Designing a nanobody against a PanZ family protein

The target is an acetyl-CoA sensor PanZ family protein from Oceanospirillales.

Target sequence: MPVIVEHIHNPTADDQNDLTKTYNDAPDWLKTAEQAGQWMTDILSSSETALYAGRFNDRLIAAAVVQKSESNWHLVWLNVRSVTRDRCVGRRIISELQRMANEHDCSLSAEKPADQQVVEKFPSYLKELMAY

Starting nanobody, numbered sequentially along the chain: QVQLVESGGGLVQAGGSLRLSCAASGFTYRPFAMAWYRQAPGKEREWVAAINTIGGSTKYADSVKGRFTISRDNAKNTVYLQMNSLKPEDTAVYYCYVLNGGGYWGQGTQVTVSA

All structures and binding outcomes here are computed, and none has been tested by experiment.

1. Problem: Would a variant carrying I54V in CDR2 and G103N in CDR3 be preferred over the starting design? Solution: Yes, it is predicted to bind better and becomes the incumbent, the best design so far. The smaller Val54 rests on target Asp42, whereas Ile54 lay against Thr49. Asn103 trades glycine's backbone hydrogen bond to target Ala114 for packing on Phe122. The swaps arrive together, so neither can take the credit.

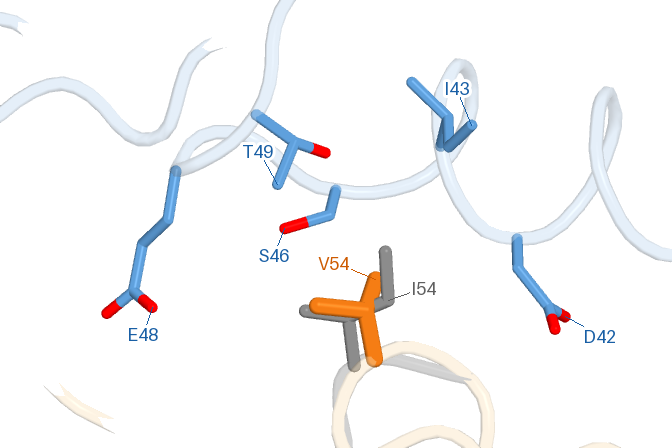
I54V near target Asp42 and Thr49, with the old side chain gray, the new one orange and target residues blue. These views use one predicted model apiece and draw its polar contacts as dashes; the text counts only contacts that most of the models share.

2. Problem: Determine whether N52V, in CDR2, retains, exceeds or falls short of the incumbent's binding. Solution: It falls short in the prediction and is dropped. Asn52 hydrogen-bonds to target Thr32 and Asp42, while valine only packs on Thr32. Binder Val54 also loses Asp42. The short, branched side chain seems to give up polar contacts without replacing them.

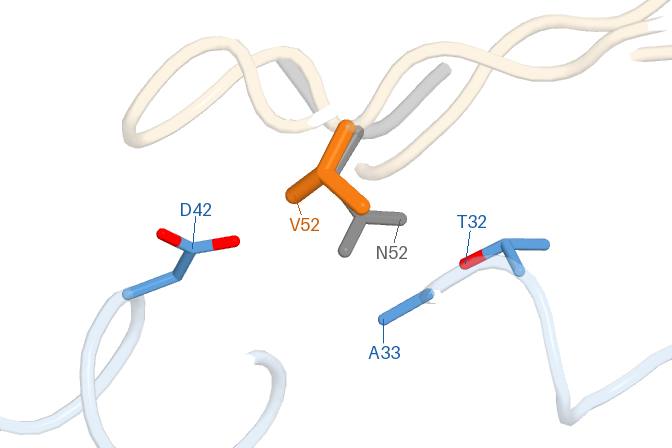
N52V beside target Thr32, Ala33 and Asp42.

3. Problem: Does N52L bind the target more tightly than the incumbent does? Solution: Yes, it is modelled as tighter and becomes the incumbent. Leucine also forfeits asparagine's hydrogen bonds, but it packs on target Trp39 and Asp42. Nearby, binder Val54 gains target Ser46, and the backbone of binder Ser57 bonds to Asp42. A nonpolar residue apparently pays here if it reaches far enough.

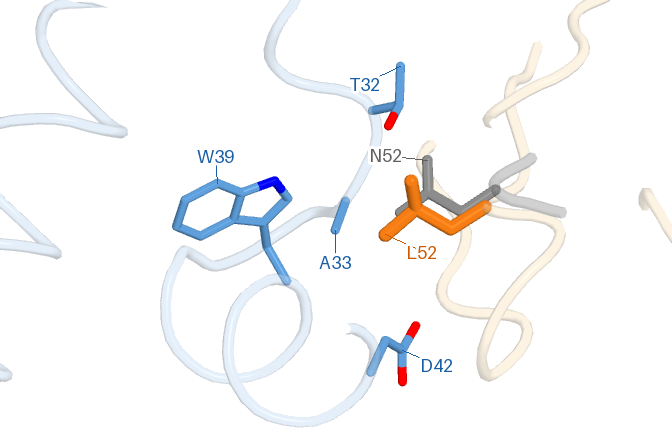
N52L among target Thr32, Trp39 and Asp42.

4. Problem: Is G102A, in CDR3, bad news for binding? Solution: It is predicted to be neither good nor bad, so the incumbent stays. Gly102 only grazes target Glu111 to Pro113, and alanine's methyl settles on Pro113. Binder Thr28 and Asn100 gain hydrogen bonds while Tyr60 and Tyr104 lose them, so the changes may cancel.

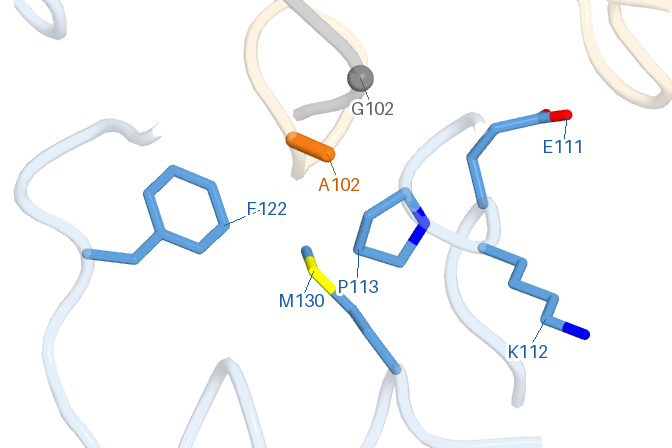
G102A near target Glu111, Lys112 and Pro113.

5. Problem: Is L99Y, in CDR3, worse at binding than the incumbent? Solution: No, it is predicted to be better and takes over. Leu99 packs on target Trp29. Tyrosine keeps that contact, adds Leu30 and Val76, and hydrogen-bonds to the Val76 backbone. A ring with a polar tip plausibly suits this hydrophobic patch with its accessible backbone. Binder Tyr29 also shifts from target Asn72 to Ser109 and Glu111.

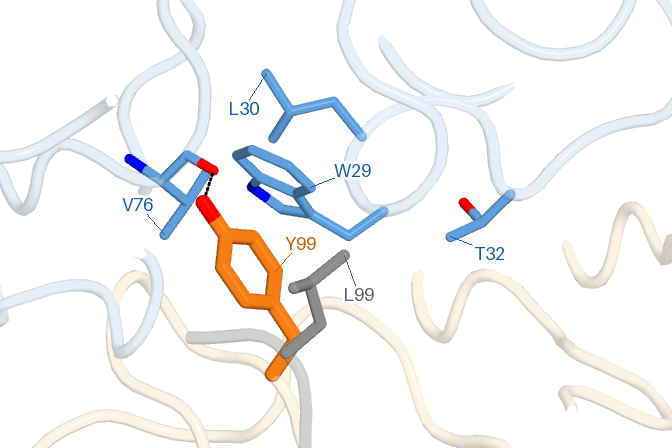
L99Y beside target Trp29, Leu30 and Val76.

6. Problem: Describe the predicted binding consequence of F32I, in CDR1. Solution: Decline. It is a large one, and the swap is discarded. Phe32 spans target Ile43, Val65, Gln67 and Val76, but isoleucine reaches only Val76. Binder Tyr29 also slips back to target Asn72. This mostly nonpolar surface probably needs the breadth of a ring.

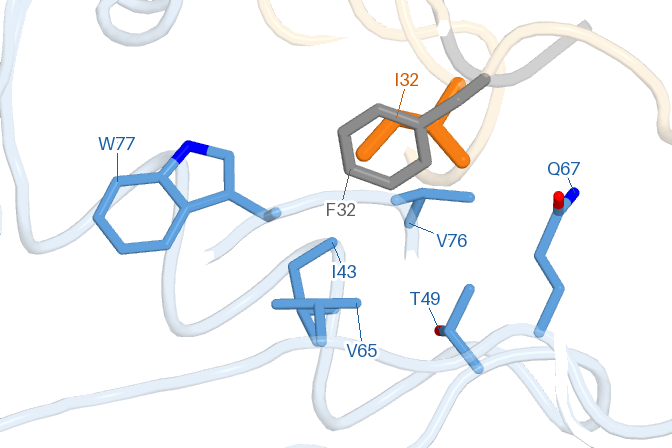
F32I facing target Ile43, Val65, Gln67 and Val76.

7. Problem: Would Y104N, in CDR3, be preferred for engaging the target? Solution: No, the incumbent is expected to bind far better and stays. Tyr104 hydrogen-bonds to target Glu111, whereas asparagine makes no lasting contact. Binder Tyr29 and Arg30 lose some packing too. Asparagine can donate a hydrogen bond, but is probably too short to deliver it here.

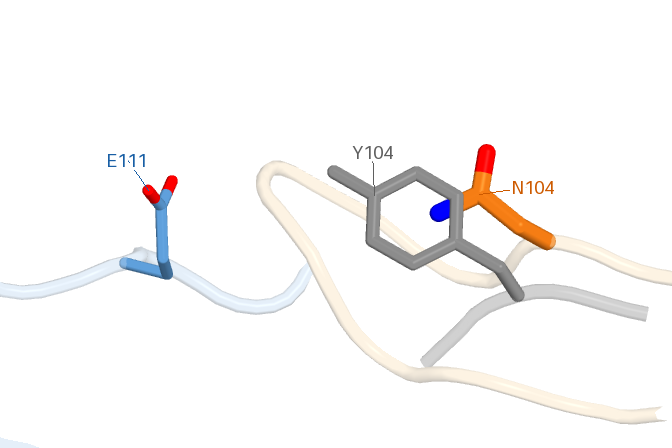
Y104N near target Glu111.

8. Problem: Determine whether A33S in CDR1 with T58H in CDR2 retains, exceeds or falls short of the incumbent's binding. Solution: The pair is predicted to fall far short and is set aside. Ala33 packs on target Thr32, which the more polar serine hardly meets. His58 preserves threonine's backbone hydrogen bond with target Glu34. The binder shifts, and its Lys59 loses a bond to the backbone of target Lys31. Either swap could be responsible.

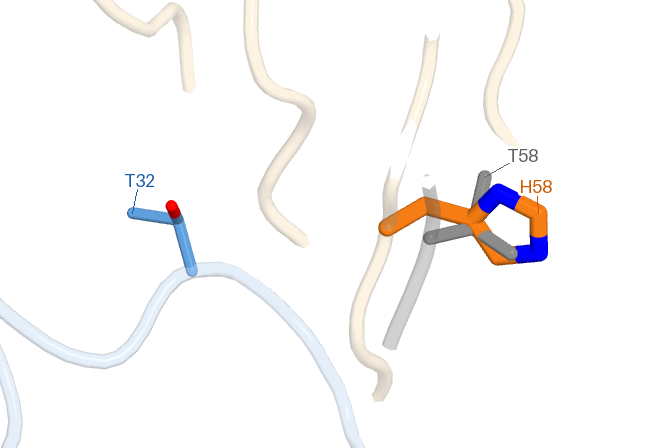
T58H with target Thr32.

9. Problem: Does a variant with A50S in CDR2 and G102W in CDR3 bind more tightly than the incumbent? Solution: No, it is modelled as far weaker and is dropped. Ser50 packs on target Thr32 as alanine did. Trp102 reaches target Pro113, Phe122 and Met130, well beyond glycine, but binder Tyr29 loses Ser109 and Glu111. Added contact evidently guarantees nothing, though the cost of the bulky ring cannot be separated from that of the new hydroxyl.

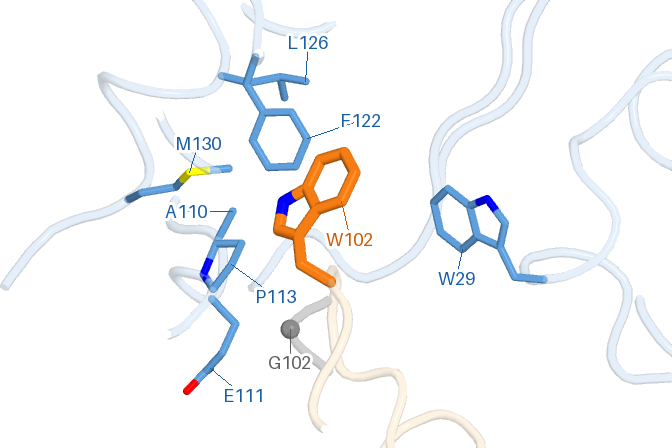
G102W among target Pro113, Phe122 and Met130.

10. Problem: Is G55A, in CDR2, bad news for binding? Solution: Yes, the predicted loss is large, and glycine stays. Alanine packs on target Asp42, which glycine only brushes, yet binder Tyr29, Arg30 and Ala50 all lose packing. The local contact does not explain this. Perhaps the loop needs a backbone shape that glycine adopts more easily.

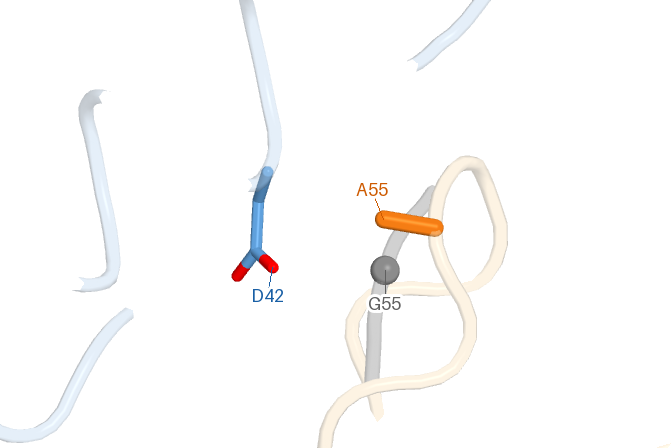
G55A beside target Asp42.

11. Problem: Is Y29F, in CDR1, worse at binding than the incumbent? Solution: Yes, far worse by prediction, so it is not kept. Tyr29 lies against target His74, Ser109 and Glu111 and hydrogen-bonds to Ser109. Without the hydroxyl, the binder docks differently, placing Phe29 on target Thr32, Trp39, Ile43 and Val65. The hydroxyl may help hold the ring at its polar site.

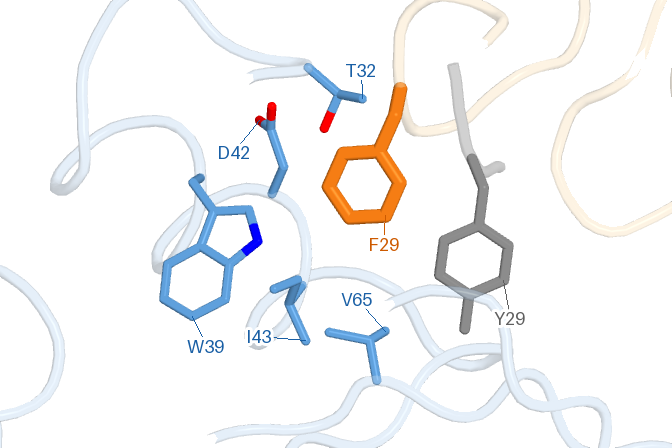
Y29F near target Thr32, Trp39, Ile43 and Val65, with the old binder laid onto the new pose.

12. Problem: Describe the predicted binding consequence of R30Q, in CDR1. Solution: Decline. The drop is steep, and the incumbent stands. Arg30 forms a salt bridge with target Glu48, bonds to its backbone, and also engages Gln67. With the shorter, neutral glutamine, the binder cannot be placed reliably, which suggests that charge, reach or both matter.

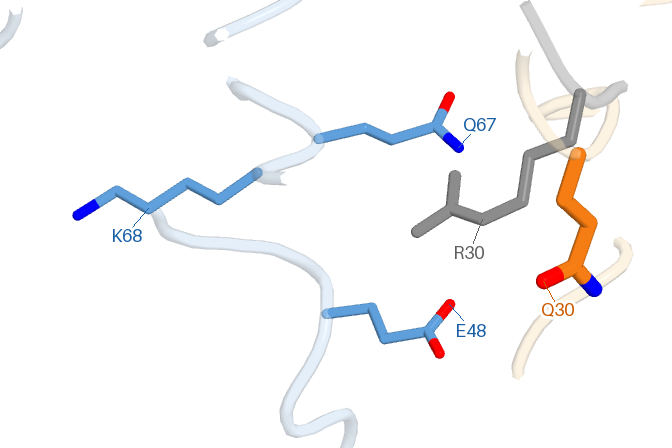
R30Q near target Glu48, Gln67 and Lys68.

13. Problem: Would L52F in CDR2 with Y99W in CDR3 be preferred over the incumbent? Solution: No, the pair is expected to bind far worse and is discarded. Leu52 fits against target Thr32, Trp39 and Asp42, and Tyr99 against Trp29, Leu30 and Val76. The variant has no dependable docking arrangement, so its contacts are unknown. Crowding by either larger residue, or loss of the tyrosine hydroxyl, could be the cause.

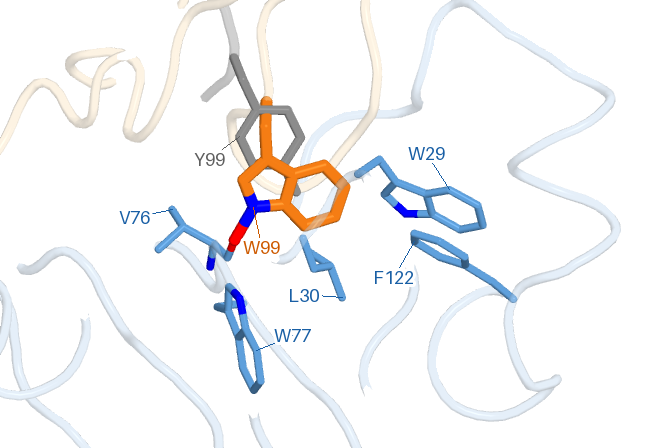
Y99W near target Trp29, Leu30 and Val76.

14. Problem: Determine whether R30S retains, exceeds or falls short of the incumbent's binding. Solution: It is computed to fall far short, and arginine stays. Serine has neither the length nor the charge to bridge to target Glu48, and the binder's position is again uncertain. As with glutamine, polarity alone seems insufficient.

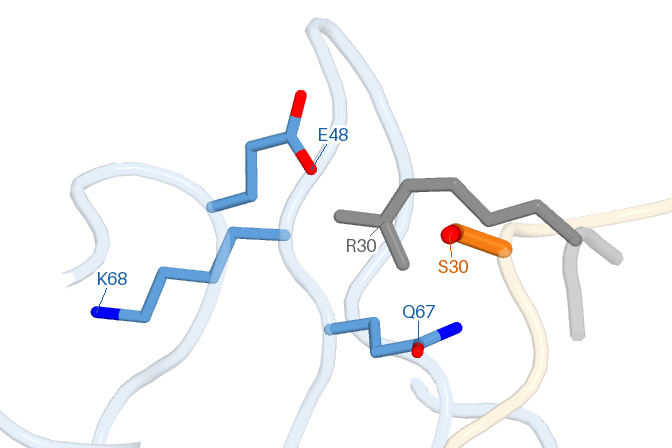
R30S near target Glu48 and Gln67, with the variant laid onto the earlier design's pose.

15. Problem: Does Y29L bind more tightly than the incumbent? Solution: No, it is predicted to bind far less tightly and is dropped. The binder reorients, and leucine sits on target Ile43, Val65 and Trp77 instead of tyrosine's His74, Ser109 and Glu111. Like phenylalanine, it ends up on a greasier surface, suggesting that a purely nonpolar residue cannot hold the original site.

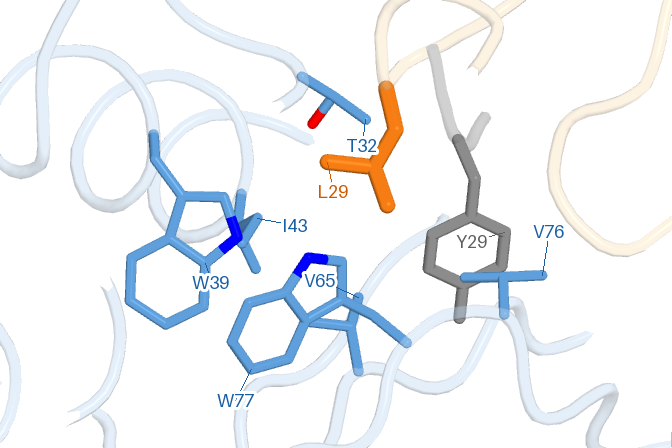
Y29L near target Ile43, Val65 and Trp77, with the old binder laid onto the new pose.

16. Problem: Is Y29N in CDR1 with G101H in CDR3 bad news for binding? Solution: Yes, the predicted loss is large, and the incumbent remains. No trustworthy placement emerges. Asparagine lacks tyrosine's ring and reach, while histidine adds bulk where Gly101 skims target Leu75, Val76 and Glu111 to Pro113. Either could disrupt the fit, and this step does not separate them.

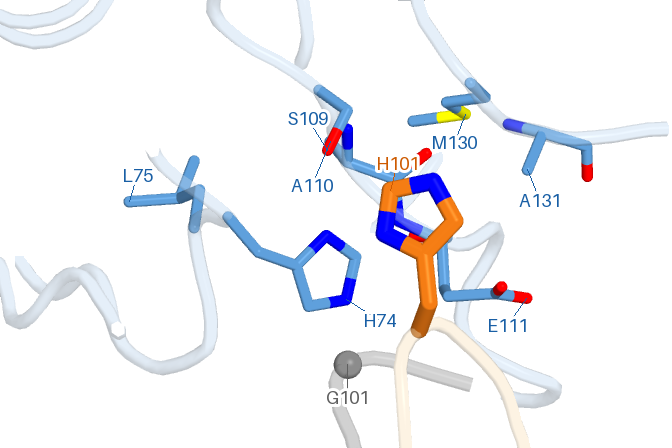
G101H near target Leu75 and Glu111, with the variant laid onto the earlier design's pose.

The best design overall comes from step 5 and carries I54V, G103N, N52L and L99Y. It is predicted to bind far better than the start, with a confidently modelled interface.

Final sequence: QVQLVESGGGLVQAGGSLRLSCAASGFTYRPFAMAWYRQAPGKEREWVAAILTVGGSTKYADSVKGRFTISRDNAKNTVYLQMNSLKPEDTAVYYCYVYNGGNYWGQGTQVTVSA

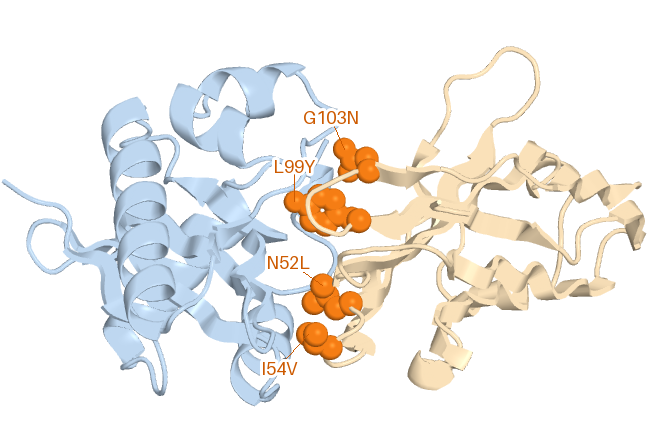
The final complex, with the target pale blue, the binder pale orange and side chains that differ from the start as orange spheres.

What does this target want from a binder? In CDR1, the predictions favor a hydroxyl-bearing ring, Tyr29, at target His74 and Ser109; a long cation, Arg30, at Glu48; and a broad aromatic, Phe32, over Ile43, Val65 and Val76. In CDR2, they favor Leu52, long enough to meet target Trp39, and glycine at 55. In CDR3, they favor Tyr99 against target Trp29, Leu30 and Val76, and Tyr104 reaching Glu111. Binder Thr58, Lys59, Tyr60 and Lys65 also hold target Lys31 to Glu34, though none is varied alone.

The predictions argue against shortening binder residues 29, 30, 32 or 104, valine at 52, and alanine at 55. Alanine is tolerated at 102. Serine at 33 or 50 and extra bulk at 52, 58, 99, 101 or 102 call for caution, but those losses come only from paired swaps.